# Editing a minibinder against a Vibrio diguanylate cyclase domain-containing protein

The target is a diguanylate cyclase domain-containing protein from Vibrio.

Target sequence: KVLVMFIDLDHFKQINDSMGHFVGDEILKLSAQRLYQVARKTDLLARIGGDEFLLVIPDLPDNDTAKRVASSVLSAFNDPFVWNNHEFFLSSSVGMSVFPDDGDNAEQLLACADMAMYRAKQEGRDGCCFYNHNMN

Starting binder: PSAFEELMELVNAYFHLERNNGDDDPPEDIEEQWRLAEEYLQLLIEHLREERRRRRRRRRRRRRR

In silico complex, binder last:
Amino acid sequence: KVLVMFIDLDHFKQINDSMGHFVGDEILKLSAQRLYQVARKTDLLARIGGDEFLLVIPDLPDNDTAKRVASSVLSAFNDPFVWNNHEFFLSSSVGMSVFPDDGDNAEQLLACADMAMYRAKQEGRDGCCFYNHNMN
Amino acid sequence: PSAFEELMELVNAYFHLERNNGDDDPPEDIEEQWRLAEEYLQLLIEHLREERRRRRRRRRRRRRR
């Protein structure tokens, strides 16, 4: 199976608005570094937007592994970010879809993961959701 | 063997190098990185679908354990 995971930094716009884009860019670099420690060598980690990352696990053994990776991603943000003696607390919202369960092509899988990520945000942020075919 | 495995390694190396070699600013070409990541995923999915079809034709089984 393949896991497709969108990762969005919660409230990242507030960092840019209050501290400026230079500080926001540093936080993004630190976030990527933390996520690289979660990702395996065979996984794809890409930044795909201002505050969004894509993680692809090309050989997912089971959904319990997906849950463990998602927990590791969420936990990567538990420690505060420190920049110039300033501490920042961020969390992430994670949406996941699984091939072949949730779609037959990349476009479908990405759309499903995006919908699941939006649901994670609606449910309180700082959490993860799998796509569910019963979502209307 | 495989051109597919080589492509996957090259794409992974590209994204890994972007993190290691020039992280002072976000990648300026985020739209291209999104396209490359989507293309990577599409090729991966198409490859796995083709592998499943080939296995089913060769084995012709109702269940497998």
């Amino acid at each position: 199976k393949v896991l497709v995971m969108f990762i969005d930094l919660d409230h990242f716009k507030q960092i840019n608005d209050s501290m400026g884009h230079f500080v926001g860019d540093e936080i993004l670099k630190l976030s990527a570094q933390r996520l690289y420690q979660v990702a395996r060598k065979t996984d794809l980690l890409a930044r795909i937007g201002g505050d969004e990352f894509l993680l692809v696990i090309p050989d997912l053994p089971d959904n319990d592994t997906a849950k463990r990776v998602a927990s590791s991603v969420l936990s990567a943000f538990n420690d505060p970010f420190v920049w110039n003696n300033h501490e920042f607390f961020l969390s992430s919202s994670v949406g996941m879809s699984v091939f072949p369960d949730d779609g037959d092509n990349a476009e479908q899988l990405l759309a499903c993961a995006d919908m699941a990520m939006y649901r994670a945000k609606q449910e309180g942020r700082d959490g993860c959701c799998f796509y569910n075919h019963n979502m209307n | 063997p495989s051109a597919f495995e080589e492509l996957m390694e090259l794409v992974n190396a590209y994204f890994h190098l972007e993190r290691n070699n020039g992280d002072d600013d976000p990648p300026e070409d985020i739209e291209e990185q999104w396209r490359l990541a989507e293309e990577y995923l599409q090729l991966l999915i198409e490859h796995l679908r083709e592998e499943r079809r080939r296995r089913r034709r060769r084995r012709r089984r109702r269940r497998r354990r």

Every structure and every effect on binding here comes from computation, not experiment.

## E18->V and I45->L

Problem: E18, in the binder's first helix, has no steady partner. I45, in its second, rests against target V2, F99 and L109. Does predicted binding get worse or better with E18->V and I45->L?

Solution: Worse, most likely. The mutant cannot be placed reliably on the target, so no contacts show which edit is responsible. The starting design stays.

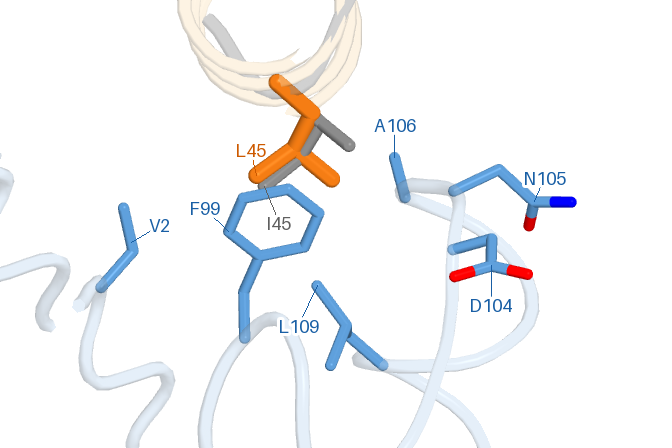
I45->L near target V2, F99 and L109, with the old side chain gray, the new one orange and target residues blue. Each close-up shows one of several predicted models, with close polar atoms joined by dashes; only those that persist from model to model count as bonds in the text.

## I45->L

Problem: After I45->L alone, facing the same hydrophobic patch, is the binder expected to bind more or less avidly?

Solution: Less avidly, it seems, and again no dependable complex emerges. Leucine matches isoleucine in size but branches farther from the backbone, so this patch may be selective about shape. I45 stays.

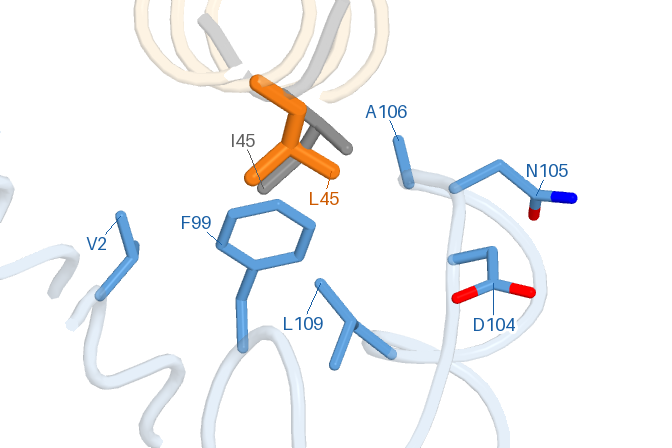
I45->L beside target V2, F99 and L109.

## E38->Y and L41->Y

Problem: In the binder's second helix, E38 touches target L110, and L41 touches target V4, A106 and L110. Your budget covers only mutants predicted to improve binding. Does E38->Y with L41->Y qualify?

Solution: It doesn't; predicted binding goes down, and the mutant's position is uncertain. Tyrosine may be too bulky for the space L41 fills, though either edit could be responsible.

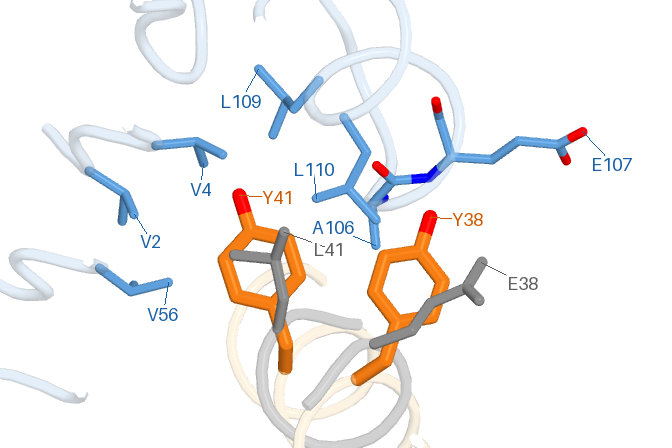
E38->Y and L41->Y near target V4, A106 and L110, with the designs superimposed.

## Y40->N

Problem: Y40, in the binder's second helix, lies against target L44 and V56. Does Y40->N make modelled binding worse or better?

Solution: Worse, most likely. There is no trustworthy structure to inspect, but small, polar asparagine probably cannot cover these hydrophobic residues as a ring does.

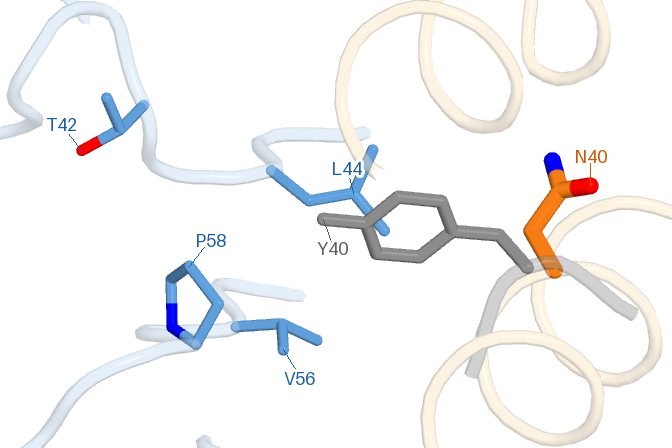
Y40->N beside target L44, V56 and P58.

## R49->D and R52->S

Problem: Farther along that helix, R49 touches target F99 and D104 and hydrogen-bonds to the D104 backbone, while R52 touches target P100. After R49->D and R52->S, is predicted binding more or less avid?

Solution: Less avid, it seems, with no clear docking arrangement. Both replacements shorten the reach, and aspartate might repel target D104, but their effects are not separated.

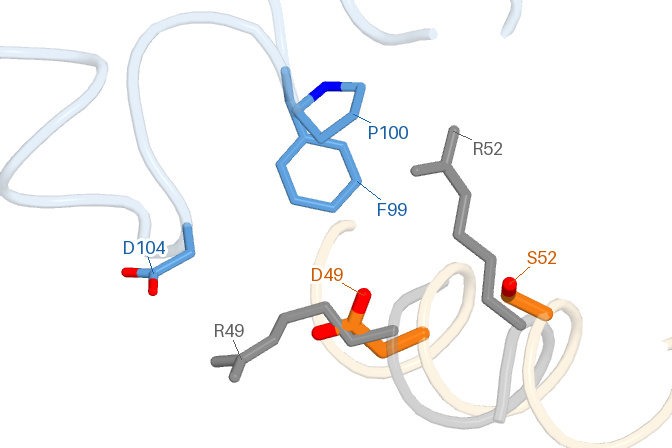
R49->D and R52->S near target F99, P100 and D104.

## F15->Y and A37->H

Problem: F15, in the binder's first helix, sits on target L44 and A46. A37, in its second, grazes those two and target L54. Does F15->Y with A37->H qualify as a predicted improvement?

Solution: It doesn't; computed binding falls, and the placement is unreliable. Both edits add bulk and polarity over a hydrophobic surface, which may tolerate them poorly.

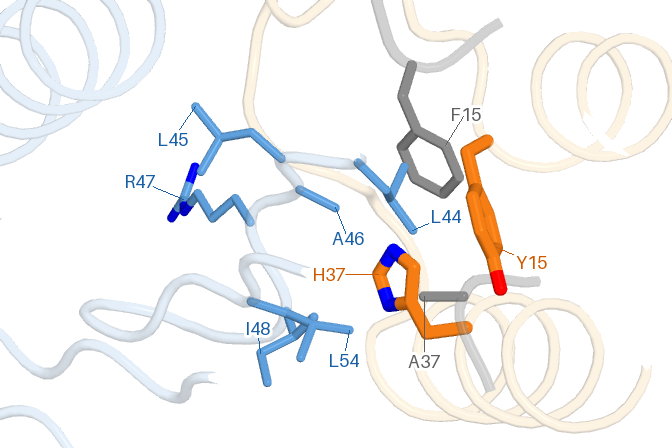
F15->Y and A37->H near target L44, A46 and L54.

## M8->H and R19->I

Problem: In the binder's first helix, M8 makes no lasting contact and R19 leans on target Y36. Can you tell whether predicted binding gets worse or better with M8->H and R19->I?

Solution: Better, most likely, making this the best design so far. H8 hydrogen-bonds to the backbone of target K41 and T42 and touches T42 and L44. I19 covers target A32, Y36 and A46. Binder V11 also gains target L44, while binder R52 loses target P100. The polar anchor, the broader hydrophobic contact or both could explain the gain.

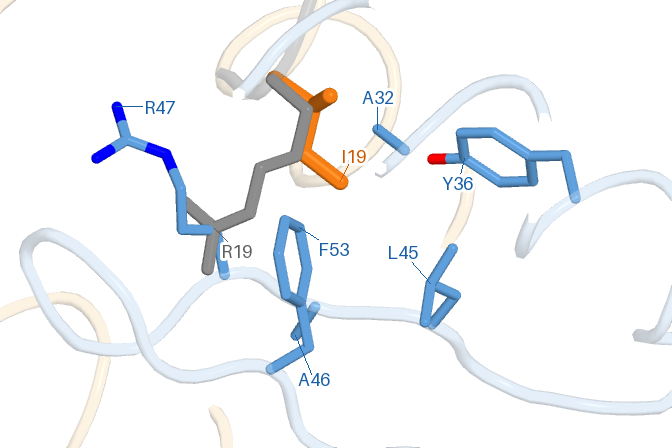
R19->I near target A32, Y36 and A46, with the designs superimposed.

## F15->T

Problem: Binder F15 still covers target L44 and A46. After F15->T, should the modelled binder hold on more or less avidly?

Solution: Less avidly, it seems, and it finds no convincing position. Threonine probably leaves too much hydrophobic surface uncovered. Along with the earlier tyrosine mutant, this suggests a preference for a nonpolar ring.

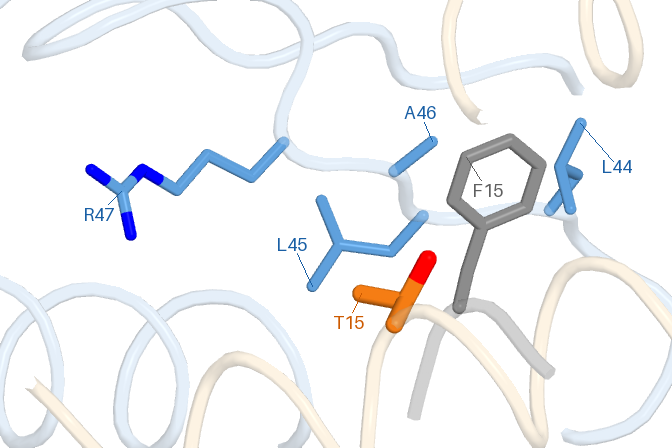
F15->T beside target L44, L45, A46 and R47.

## Y40->W

Problem: In the best design so far, binder Y40 rests only on target L44. With a budget limited to predicted gains, does Y40->W qualify?

Solution: It qualifies; predicted binding goes up, and the edit is kept. W40 spans target L44, V56 and P58, while binder Q33 gains target A46 and R47. The larger ring probably covers the patch better, consistent with the setback from small asparagine.

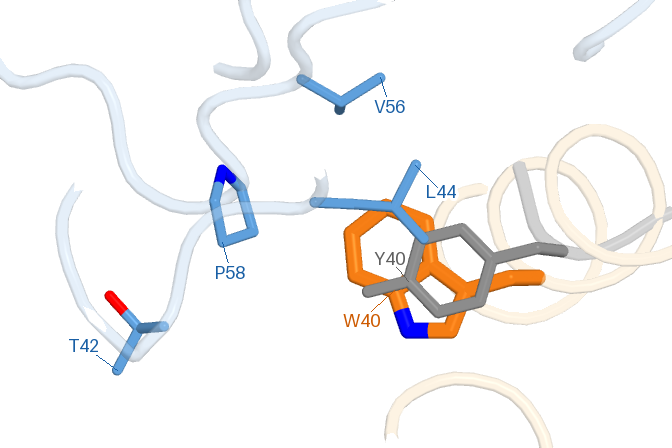
Y40->W beside target L44, V56 and P58.

## D23->G

Problem: D23, in the loop between the binder's helices, lies close to target D25. Does computed binding get worse or better with D23->G?

Solution: Better, most likely, and the edit is carried forward. G23 forms a backbone-to-backbone hydrogen bond with target D25. Removing one of two neighboring negative charges probably relieves repulsion, and glycine's flexibility may help the loop approach.

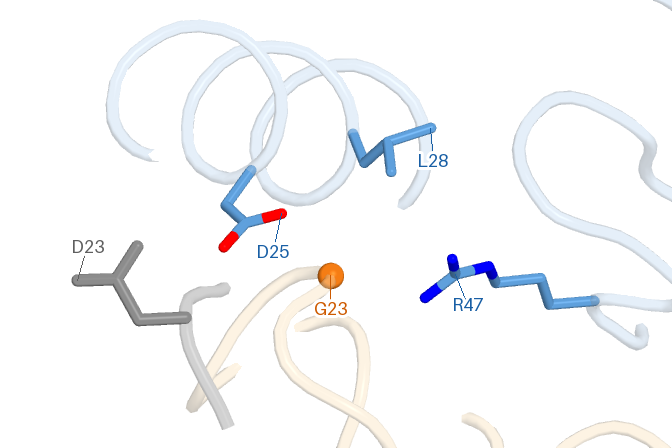
D23->G near target D25, L28 and R47, with the designs superimposed.

## G22->P

Problem: G22, in the same binder loop, brushes target D25, K29 and R47. After G22->P, is the binder predicted to bind more or less avidly?

Solution: Less avidly, it seems, so G22 stays. P22 only grazes target K29, and binder G23 loses its hydrogen bond to target D25. Proline's rigid ring may prevent the loop shape that this bond requires.

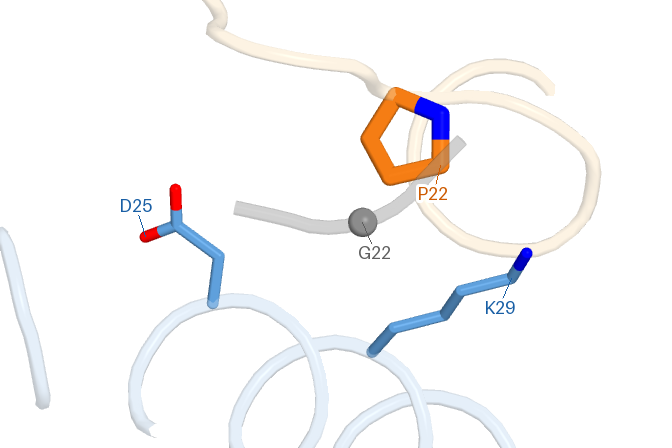
G22->P beside target D25 and K29.

## H8->G and Q33->A

Problem: Binder H8 now touches target T42 and hydrogen-bonds to the D43 backbone. Binder Q33, in the second helix, touches target A46 and R47 and bonds to the R47 backbone. Does H8->G with Q33->A qualify as a predicted gain?

Solution: It doesn't; predicted binding drops sharply. G8 merely skims target L44, and A33 has no steady partner. Binder V11 and I30 lose target A46 and G49, respectively. Removing hydrogen-bonding side chains from both helices is a plausible cause.

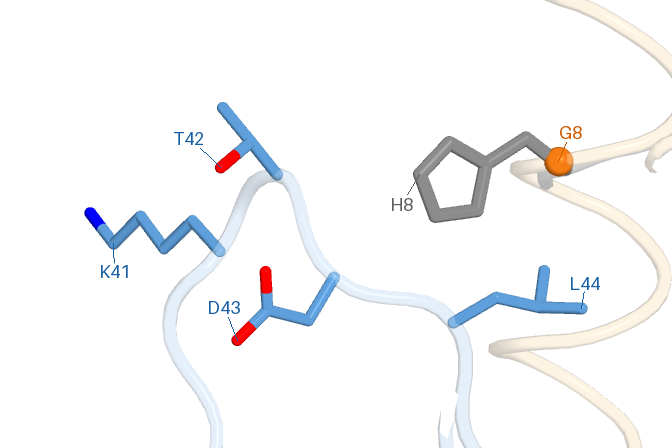
H8->G near target T42, D43 and L44.

## E18->Q

Problem: Binder E18 now lies against target R47 and forms a salt bridge with it. Does predicted binding get worse or better with E18->Q?

Solution: Most likely neither, and the edit is not kept. Q18 still touches target R47 and hydrogen-bonds to it, while binder H8 regains target L44. These contacts may offset the lost salt bridge, so the charge appears dispensable.

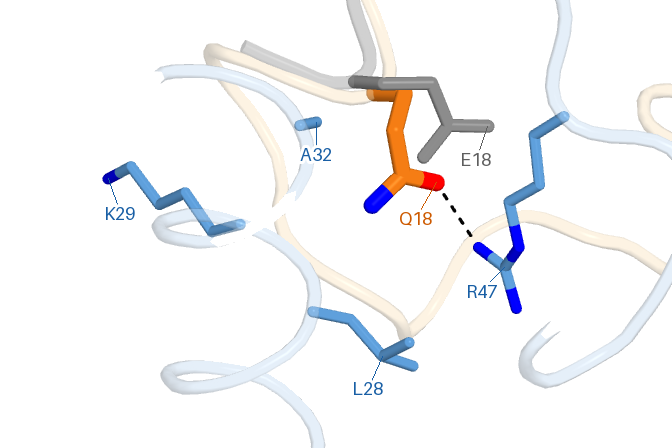
E18->Q near target A32 and R47.

## W34->Q

Problem: W34, in the binder's second helix, contacts target F6, I48 and L110. After W34->Q, is modelled binding more or less avid?

Solution: Apparently neither; predicted binding looks unchanged, and W34 stays. Q34 retains only target I48, which binder I30 stops touching. The contacts do not explain why these losses cost so little.

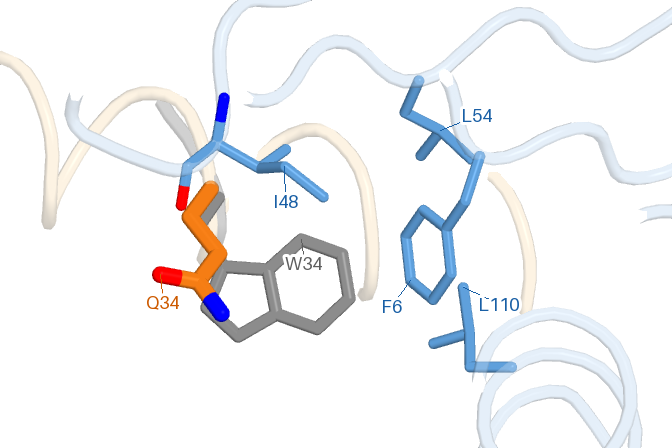
W34->Q beside target F6, I48 and L110.

## L41->V and L44->F

Problem: Binder L41 meets target V4, A106 and L110, while binder L44, a turn along, meets target V2 and P58. Does L41->V with L44->F earn a place in a budget for predicted improvements?

Solution: It doesn't; computed binding falls steeply. V41 touches target V56 and A106 but misses V4 and L110, while F44 keeps the old partners. Binder I45 loses target V2, and binder Q33 loses target A46. Valine may be too short, or phenylalanine may displace its neighbors.

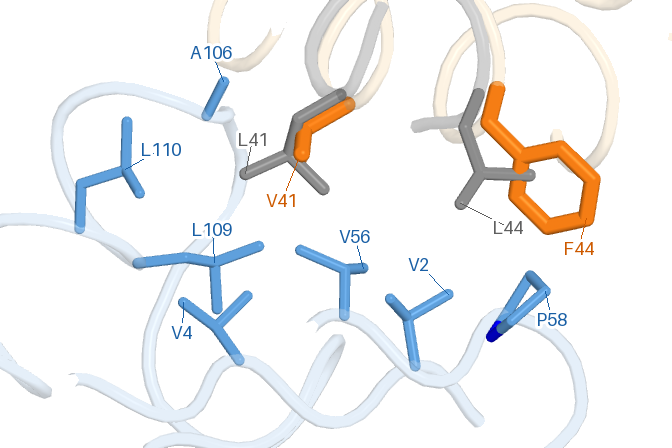
L41->V and L44->F near target V2, V4, P58, A106 and L110.

## E18->V and Q33->S

Problem: Binder E18 pairs with the charge of target R47. Binder Q33 touches target A46 and R47 and bonds to the R47 backbone. Does predicted binding get worse or better with E18->V and Q33->S?

Solution: Better, most likely, and both edits join the best design so far. V18 rests on target A32 and R47, S33 keeps the backbone hydrogen bond, and binder H8 regains target L44. Valine may suit the nonpolar parts of this surface, and serine offers a hydroxyl that alanine lacks. Neither edit is tested alone, so the credit cannot be divided.

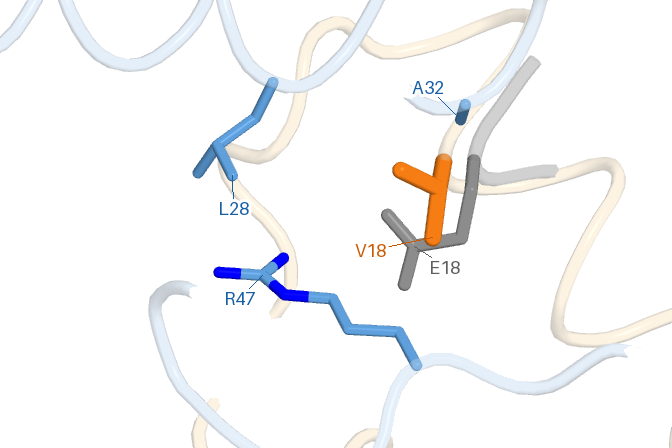
E18->V near target L28, A32 and R47.

## N12->R and L48->V

Problem: N12, in the binder's first helix, lightly contacts target Y36. L48, in its second, sits on target F99. After N12->R and L48->V, is the binder expected to bind more or less avidly?

Solution: Much less avidly, it seems, despite new contacts. R12 hydrogen-bonds to the target K41 backbone, V48 keeps target F99, and binder I19 and L41 gain target R47 and V56, respectively. However, binder V11 loses target A46, binder V18 loses target A32, and binder I19 loses a backbone hydrogen bond to target Q33. The first helix may sit less well.

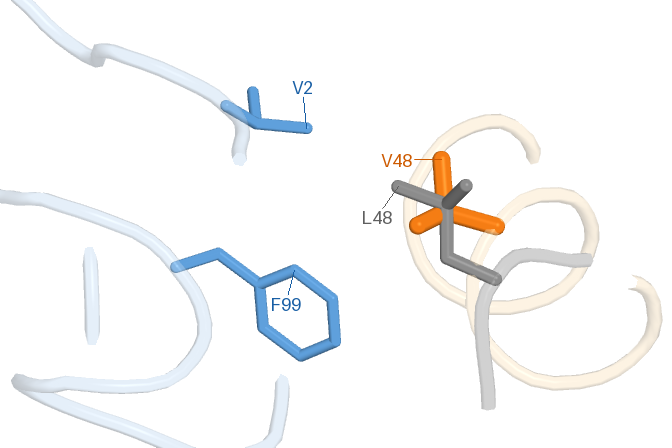
L48->V beside target V2 and F99.

## H8->R and W34->D

Problem: Binder H8 touches target T42 and L44 and bonds to the D43 backbone. Binder W34 covers target F6, I48 and L110. Does H8->R with W34->D qualify as a predicted improvement?

Solution: It doesn't; modelled binding goes far down. R8 bonds to the target K41 backbone instead, and D34 retains only target I48. Since glutamine at position 34 sheds the same contacts harmlessly, the likelier causes are the lost histidine contacts, a negative charge beside hydrophobic residues, or both.

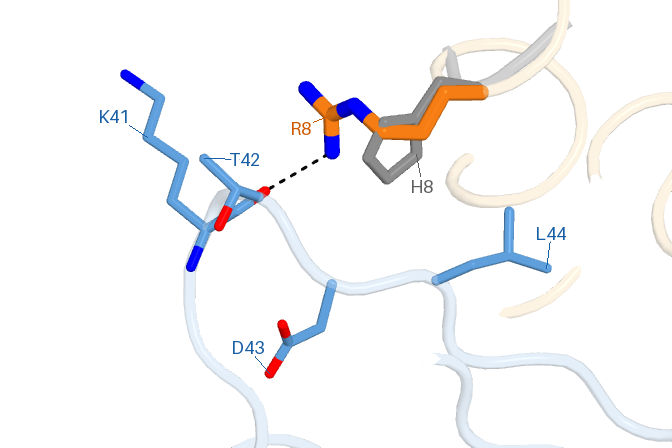
H8->R near target K41, T42, D43 and L44.

## I19->P and L41->A

Problem: Binder I19 touches target A32, Q33 and Y36, with a backbone hydrogen bond to that Q33. Binder L41 meets target V4, A106 and L110. Does predicted binding get worse or better with I19->P and L41->A?

Solution: Far worse, most likely, with no reliable model of the complex. Proline may distort the first helix, and alanine may leave a gap beneath the second. Neither edit is kept.

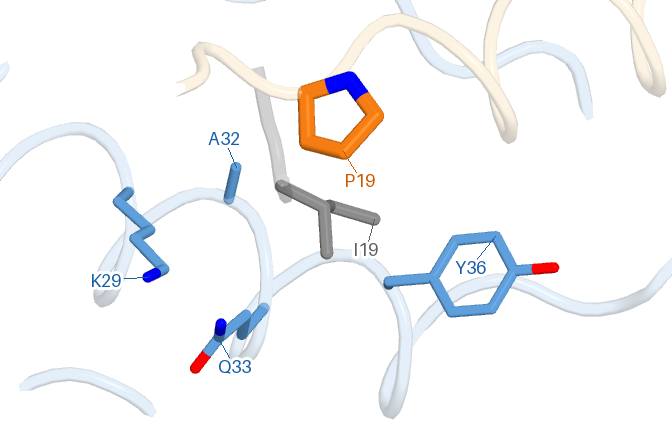
I19->P near target A32, Q33 and Y36, with the designs superimposed.

## What the predictions favor

The best design overall carries M8->H, E18->V, R19->I, D23->G, Q33->S and Y40->W. It is predicted to bind far better than the start, and its interface is modelled with confidence.

Final binder: PSAFEELHELVNAYFHLVINNGGDDPPEDIEESWRLAEEWLQLLIEHLREERRRRRRRRRRRRRR

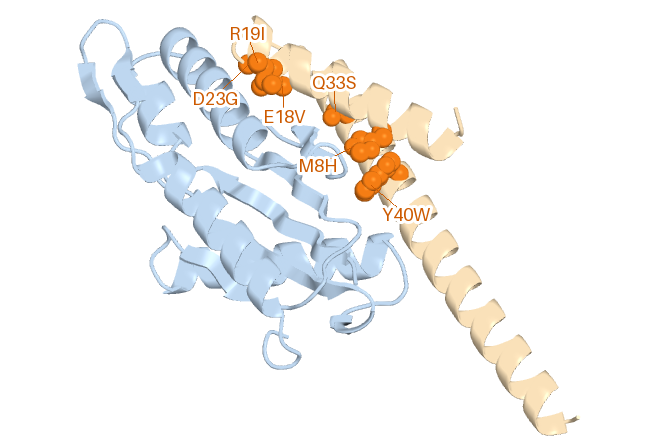
The final complex, with the target pale blue, the binder pale orange and the changed side chains as orange spheres.

The predictions favor a largely hydrophobic face across both binder helices. On the first, they favor a nonpolar ring at position 15 and branched aliphatic side chains at 18 and 19, facing the surface around target A32, Y36 and R47. On the second, they favor a large aromatic at 40 over target L44, V56 and P58, leucine at 41 against target V4, A106 and L110, and isoleucine at 45 against target V2, F99 and L109.

Around that face, they favor hydrogen bonds to the target backbone, from binder H8 to target D43 and from binder S33 to target R47, along with flexible glycines at binder positions 22 and 23. Position 34 accepts tryptophan or glutamine. The preferences at 8, 19, 33 and 41, and for valine at 18, rest on paired edits and are less certain.

In the binder, the predictions argue against small polar residues at 15 or 40, leucine at 45, proline at 22 and aspartate at 23, beside target D25. Paired edits also suggest caution about resizing the leucines at 41, 44 and 48, placing aspartate at 34 or 49, or putting proline in the first helix.